# Side-chain substitutions in a minibinder for a bacterial heptose phosphatase

A tyrosine at the end of a β-strand marks this site on bacterial D,D-heptose 1,7-bisphosphate phosphatase, offering a partner both an aromatic ring and a backbone free to form hydrogen bonds. Here we follow a ranked series of variants of a 92-residue minibinder modelled against that surface. All structures and binding effects are predictions, and nothing has been measured.

Target sequence: MRHEIKTNTMDSSAIIAKARQTQPQRVVFLDRDGVINKKLEGDYVKSYNEFEFLPGVIDAIRNIKQKGLMVIIITNQSGIGRGIMSEDDLAMVHEQMLADLKKEGVHIDAIYYCPHSPEIGCECRKPEDGLFKQALMDFNIDLKNSWMIGDELKDIAAGKKAGCKTYLLAQGELLLDVVVHC

Starting binder: MTVYESVILTREDDGWVASALRRDLETGAMYGMVVDLARSPRFREAFAALFPPEQLRLLREKAEEANRRGEPIVRFRFEDDRIVEIEPDDRR

Backbone model:
Amino acid sequence: MRHEIKTNTMDSSAIIAKARQTQPQRVVFLDRDGVINKKLEGDYVKSYNEFEFLPGVIDAIRNIKQKGLMVIIITNQSGIGRGIMSEDDLAMVHEQMLADLKKEGVHIDAIYYCPHSPEIGCECRKPEDGLFKQALMDFNIDLKNSWMIGDELKDIAAGKKAGCKTYLLAQGELLLDVVVHC
Amino acid sequence: MTVYESVILTREDDGWVASALRRDLETGAMYGMVVDLARSPRFREAFAALFPPEQLRLLREKAEEANRRGEPIVRFRFEDDRIVEIEPDDRR
């Protein structure tokens, strides 16, 4: 038996207007796979037992936060649109990732993800900048003085479209060694 | 205009993580946003303000009920001005 609850039509623009009352914030935007966690070549992280932090990532996030910068993840998650994993699966991965970061005394300010398969041609999937536009609706961001760090050229393209400084993380390069210069 | 399509609340020790699907009404595009409500007072306040007090109380009661049952996820969907009360997900 379901309970019906009437509510007002939700206008997320009102939420965004409240968020924009803060001072402009500098952000380090991070890709997830290949930057925060080990990338599964040809596959998706579908559960937290498949998730492994890359070396030095927690220290890197700590460094960013200690400088007073925000950390926002921008990630393509086409496994959802392809039907390989559910929204619930992804929610559990992100919750457990955030819980482990919290145990280390650090946090992520927000995660934005594109759930579409590549063939949809959406505006949110990197190299498009739609997820950055969504972050701008929720936060007052100084994009010109913010960074996008990713391990693929599509991350760099998205960051440049959005108006960020960009850094392409090389294979084996520690995120910490990059973010100390942000 | 962007509206919420669904919200998934995932239980933590000191609160909830919200995983929201939002839809751009102009394009129909869906995108996801995840925020830790315990660490994001601005979003917690903004999220709570979306509901009349009576509905927010009911939401809290259902979340607490799910927690007592040991359910890690509480989902809420919006259909035609309505929250469709979502039973805790028992799929793993």

The tyrosine is target Y113. In the starting model, the binder's third strand pairs with the target strand running from I111 to Y113, while its first two strands face the target helix bearing E87, D88, A91 and E95. Each trial makes one substitution in the current lead, the best design up to that point, and is judged against it.

## Trial 1: R11E

Binder R11, on the first strand, only grazes target E95. Reversing its charge with glutamate is predicted to be damaging, so the starting design remains the current lead.

The new glutamate finds no lasting partner and the binder shifts. Binder E12 and V17 lose their packing against target E95 and L98 respectively, and binder M30 loses its backbone hydrogen bond to target H116. An extra negative charge near an acidic helix may be responsible.

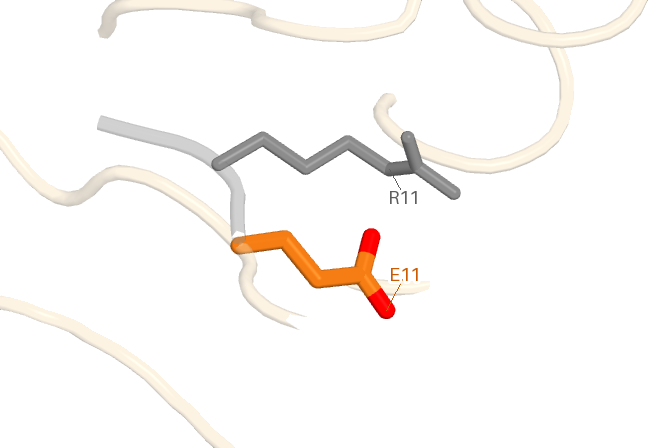
R11E, with the old side chain in gray and the new one in orange; target residues, blue in the close-ups, are too distant to be drawn here. These views use one predicted model apiece and draw its polar contacts as dashes; some don't hold up in repeat predictions, and the text doesn't count them.

## Trial 2: K62L

On the binder's second helix, K62 rests against target H3. Leucine is predicted to be tolerated, with no clear gain, and the lysine stays.

Binder L62 meets the same histidine, which suggests that this contact does not depend on a positive charge.

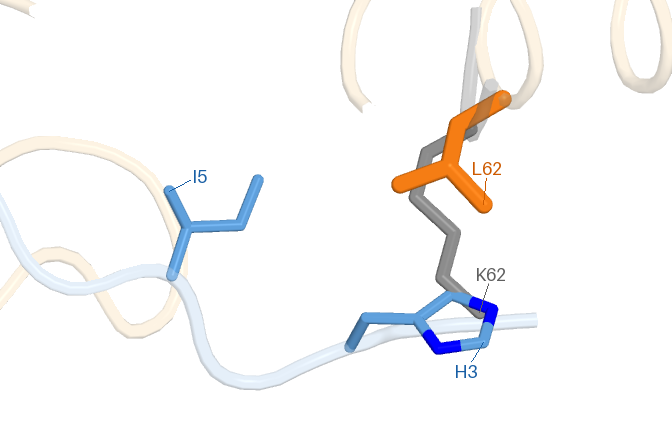
The binder's K62L substitution beside target H3 and I5.

## Trial 3: M33S

Binder M33 extends from the third strand to lie against target Y112. The variant with a small, polar serine ranks far worse and is dropped.

No reliable binding arrangement emerges for it. Serine is probably too short to cover the aromatic ring as methionine does, depriving the paired strands of hydrophobic support.

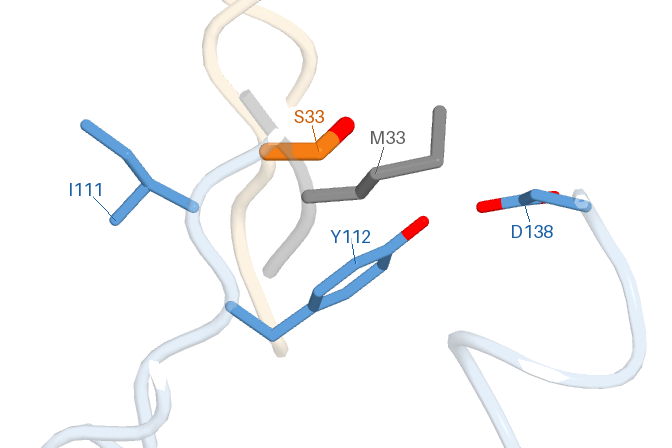
M33S on the binder, shown with target I111, Y112 and D138.

## Trial 4: Y31I

Also on the third strand, binder Y31 touches target Q134 and forms a hydrogen bond with it. Isoleucine outperforms tyrosine in silico by a wide margin, and Y31I enters the current lead.

Binder I31 gives up the hydrogen bond but nestles among target C124, L131 and Q134. Elsewhere, binder F43 and A46 reach target I16, and binder V84 pairs its backbone with target H3. A compact, β-branched side chain favors strand geometry and likely fits this partly nonpolar patch better than a long phenol does.

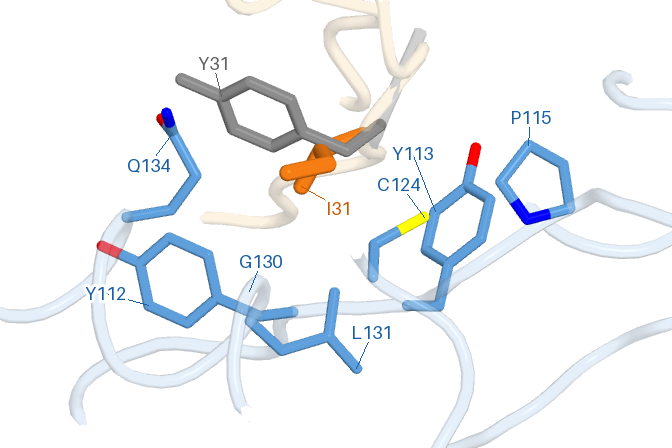
Binder Y31I amid target residues including Y113, C124, L131 and Q134.

## Trial 5: G32S

G32, in the binder's third strand, makes a backbone-to-backbone hydrogen bond with target Y113. Serine is expected to hurt binding severely, so glycine is retained.

The variant cannot be placed on the target with confidence. Because glycine has only a hydrogen for a side chain, one plausible reading is that the strands approach too closely here to accommodate even serine.

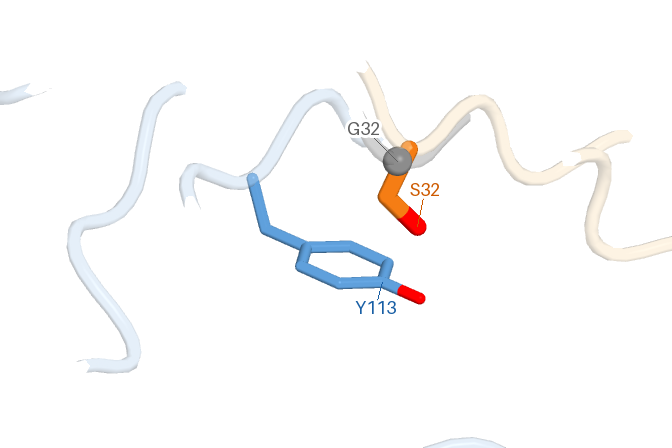
G32S near target Y113, with the variant overlaid on the earlier design's pose.

## Trial 6: G32I

Isoleucine now replaces binder G32, placing a nonpolar group where the backbone meets target Y113. The predicted effect is strongly negative, and the current lead is unchanged.

Again there is no trustworthy model of the complex. With polar and nonpolar replacements faring alike, lack of room seems a better explanation than polarity.

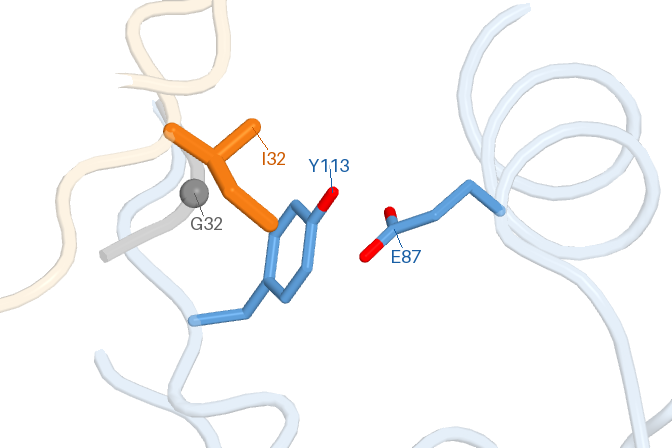
The G32I variant superimposed on the earlier design's pose, with target E87 and Y113.

## Trial 7: F43G

F43, on the binder's first helix, contacts target I16, D138 and F139. Removing its side chain is predicted to be advantageous, and the current lead becomes Y31I/F43G.

Binder G43 only brushes target D109 and F139, but the binder settles into a shifted position. Its S40 now meets target D109, and its R42 lies against target Q25 and hydrogen-bonds to it. In exchange, binder A46 leaves target I15 and I16, and binder T10 leaves target A91. The benefit may come from the repositioning that losing the ring allows, since glycine itself offers little contact.

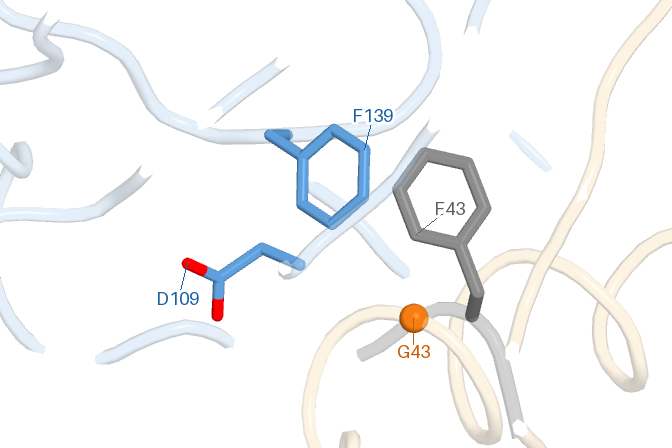
F43G beside target D109 and F139, with the old binder overlaid on the new pose.

## Trial 8: T10I

Binder T10 sits on the first strand, against target E95. Isoleucine, similarly branched but wholly nonpolar, underperforms in silico and is not kept.

Binder I10 covers target A91, M92 and E95, and binder S6 and M33 pick up target E87 and F139 respectively. However, the binder shifts, and its V34 loses contact with target H94. That disturbance beside the paired strands may outweigh the added packing.

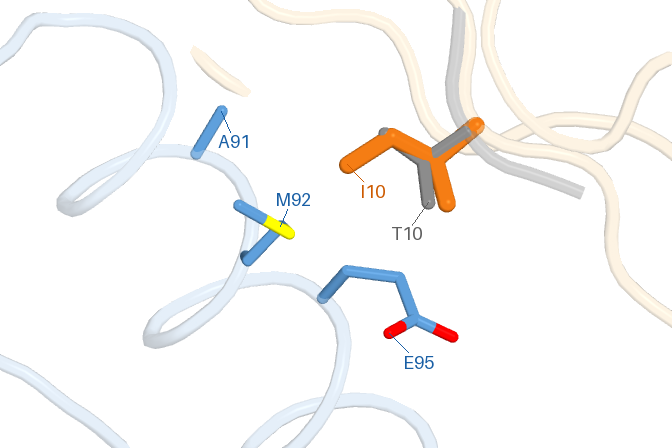
Binder T10I facing target A91, M92 and E95.

## Trial 9: D89I

In a loop near the binder's C-terminus, D89 makes only glancing contact with target D88. Isoleucine is expected to help, making Y31I/F43G/D89I the current lead.

Binder I89 rests against target D88. Binder R91 gains a salt bridge to target E95 and binder R39 a backbone hydrogen bond to target H107, although binder V17 parts from target L98. Removing a negative charge while adding a surface for packing probably lets the tail settle against the acidic helix.

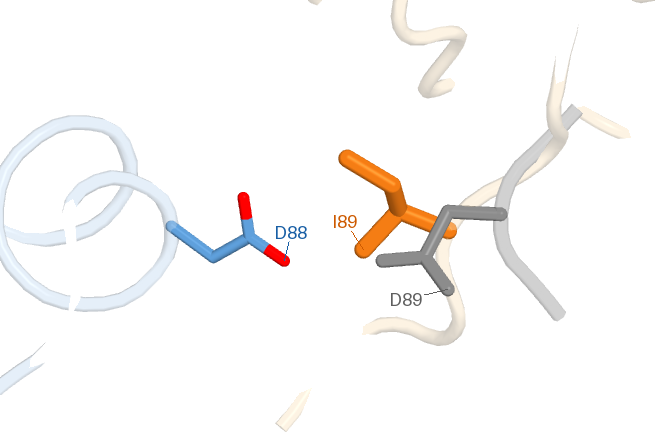
The binder's D89I substitution next to target D88.

## Trial 10: V34N

Binder V34, on the third strand, pairs its backbone with target I111 and tucks its side chain among target H94, I111 and Y113. With asparagine here the design ranks worse, so valine stays.

The binder adopts a different pose, in which its N34 pairs with the backbone of target Y113 and touches target C124. A polar amide is likely a poor match for the largely hydrophobic niche that valine fills.

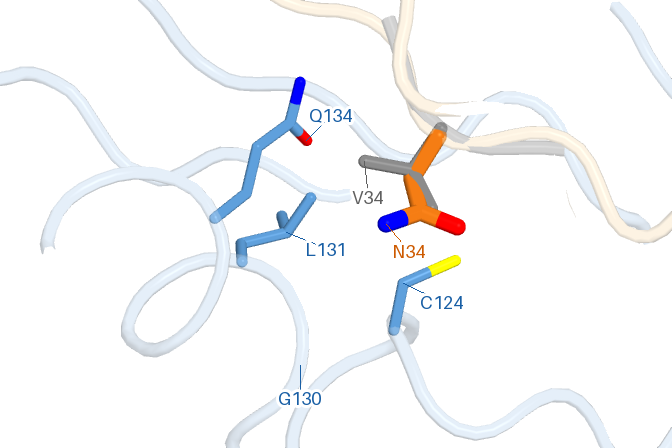
V34N with target C124, G130, L131 and Q134, the old binder superimposed on the new pose.

## Trial 11: G32L

This trial puts leucine at binder G32, the backbone partner of target Y113. The substitution is predicted to be highly damaging and is discarded.

Binder L32 presses against the tyrosine, but the backbone hydrogen bond disappears. As the binder shifts, its I8, V17 and S19 lose contact with target D88, E95 and A91 respectively. The side chain appears to wedge the strands apart.

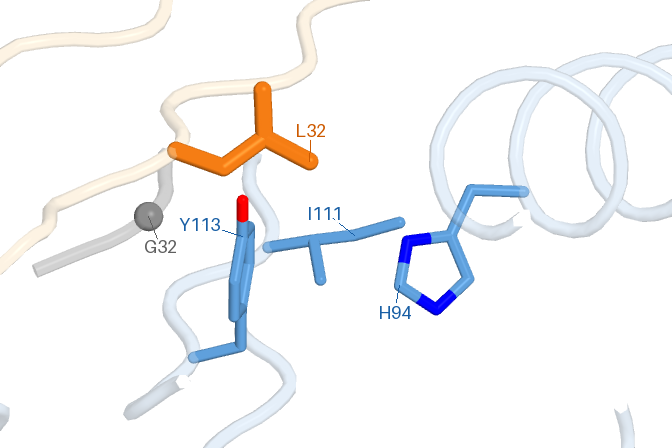
Binder G32L alongside target H94, I111 and Y113.

## Trial 12: I89Y

Binder I89 lies in the tail loop against target D88. Exchanging it for tyrosine has a negative predicted effect, and isoleucine is retained.

Binder Y89 hardly reaches the aspartate. Some contacts form elsewhere, such as binder M30 with target P115, while binder S19 and L21 lose target A91 and Y113. The large, flat ring may be unable to sit where the compact isoleucine does.

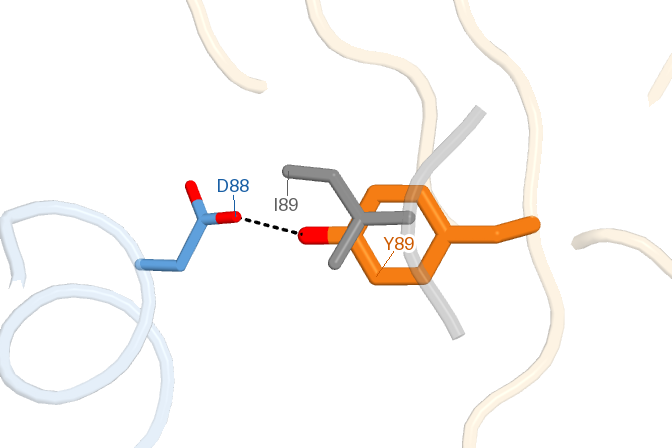
I89Y on the binder, shown with target D88.

## Trial 13: T10I

Binder T10 still touches target E95, and isoleucine is tried again, now in a design carrying D89I. The variant ranks about level with the current lead, which keeps its threonine.

Binder I10 again spans target A91, M92 and E95, while binder V17 and R22 gain target L98 and Q134. This time the pose holds, which may explain why there is no penalty. In neither background does the broader contact bring a predicted benefit.

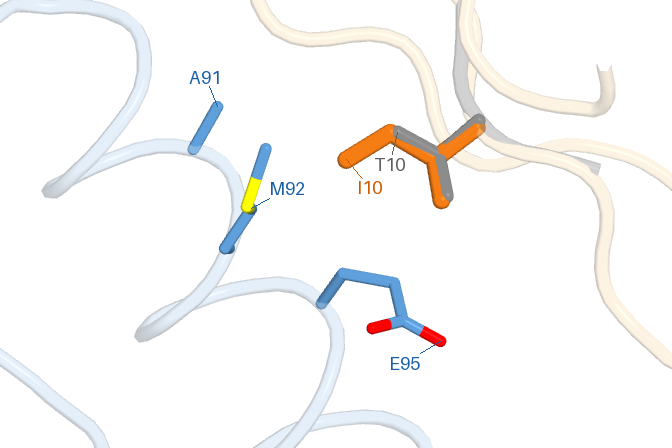
Target A91, M92 and E95 around the binder's T10I substitution.

## Trial 14: E12R

On the first strand, binder E12 lies close to the like-charged target E95. Arginine is predicted to be tolerated but essentially neutral, and it is not carried forward.

Binder R12 forms a salt bridge with target E95. Meanwhile, binder R91 gives up its own bridge to that glutamate and turns to target D89 and M92, and binder I89 loses target D88. The gains and losses seem to cancel.

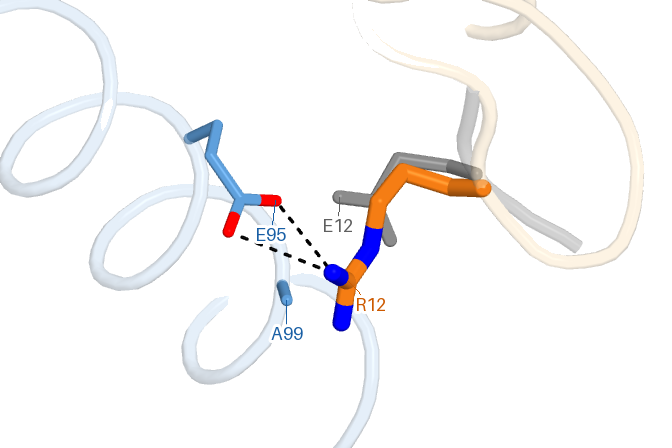
Binder E12R near target E95 and A99.

## Trial 15: G32T

Threonine, small and β-branched, takes the place of binder G32 opposite the backbone of target Y113. It underperforms badly in silico, leaving glycine in the current lead.

Binder T32 touches the tyrosine and hydrogen-bonds to its backbone, but the original bond between the two backbones is gone. The binder shifts, its S19 losing target A91 and its L21 losing target E87 and Y113. As with the other replacements here, crowding is the likely cause.

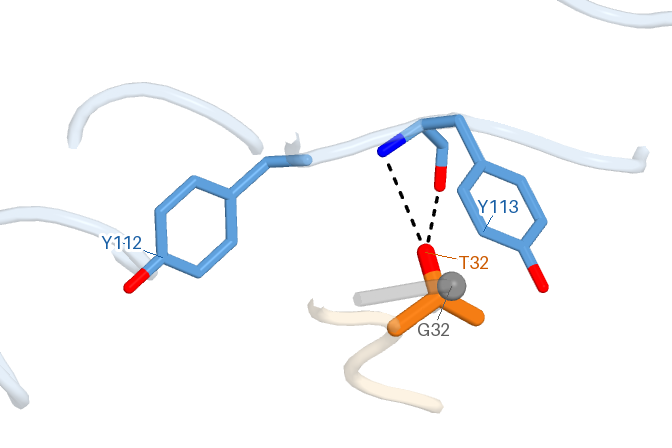
The binder's G32T substitution with target Y112 and Y113.

## Trial 16: I89Q

Binder I89, resting on target D88, is exchanged for polar, uncharged glutamine. This is expected to hurt considerably, so the current lead stands.

Binder Q89 makes a backbone hydrogen bond to target D88. A few contacts appear elsewhere, but binder S19 and L21 lose target A91 and Y113, and binder R39 loses its hydrogen bond to target H107. Removing aspartate's charge therefore seems insufficient, and isoleucine's compact, nonpolar shape probably matters too.

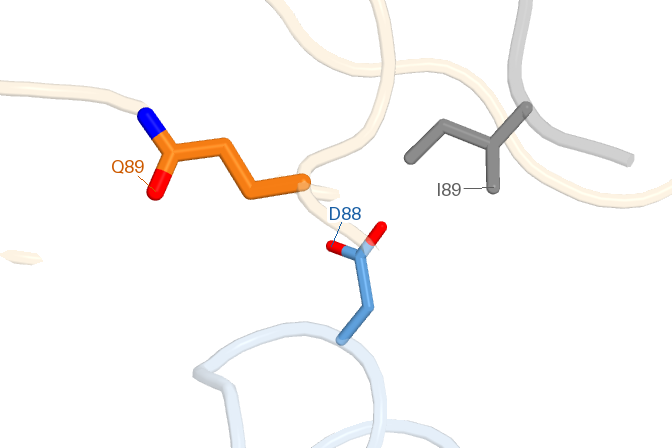
I89Q beside target D88, with the old binder overlaid on the new pose.

## Trial 17: E45R

E45, on the binder's first helix, has no persistent contact with the target. Switching it to arginine leaves predicted binding about the same, and glutamate is kept.

Binder R45 finds no steady partner either, as might be expected of a position outside the interface. Binder S6 and I8 gain contacts with target E87, without evident benefit.

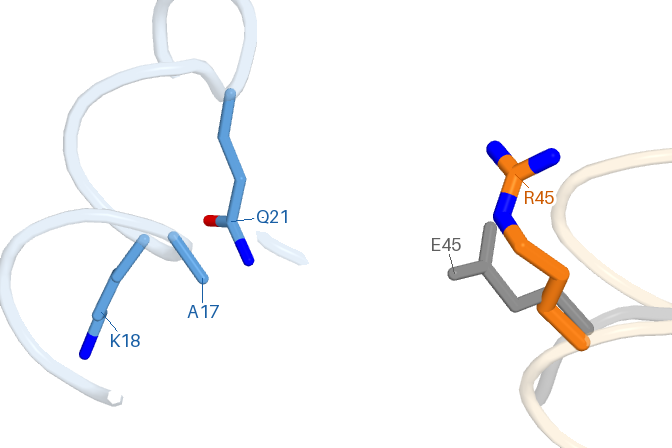
Binder E45R, drawn with target A17, K18 and Q21.

## The final design: Y31I/F43G/D89I

The best design of the series carries Y31I/F43G/D89I. It ranks far better than the starting binder, and its interface is predicted with confidence.

Final binder: MTVYESVILTREDDGWVASALRRDLETGAMIGMVVDLARSPRGREAFAALFPPEQLRLLREKAEEANRRGEPIVRFRFEDDRIVEIEPIDRR

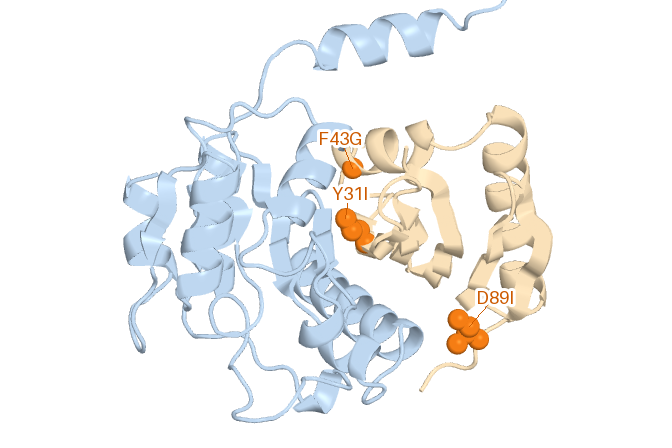
The whole final complex, with the target in pale blue, the binder in pale orange and the side chains that differ from the start as orange spheres.

## What this target wants from a binder

Above all, the predictions favor a binder strand paired closely with target I111 through Y113. Along it, they prefer a compact hydrophobe at binder position 31 against target C124 and L131, glycine at 32 opposite target Y113, methionine at 33 over target Y112, and valine at 34 among target H94, I111 and Y113.

Around that core, they favor glycine over phenylalanine at binder position 43, in a pose where binder S40 and R42 reach target D109 and Q25. At binder position 89, isoleucine is preferred to aspartate, tyrosine or glutamine. In the final model, binder R75, R91 and R92 complement the acidic helix through salt bridges to target D88, E95 and D89, though no trial tests these arginines directly.

The models argue against adding a side chain at binder position 32, placing small polar residues at 33 or 34, or putting glutamate at 11. The substitutions at binder positions 12, 45 and 62 make little predicted difference, and extra hydrophobic contact at 10 brings no gain. Preserving the strand pairing and the packing around it appears to count for more than adding a local contact.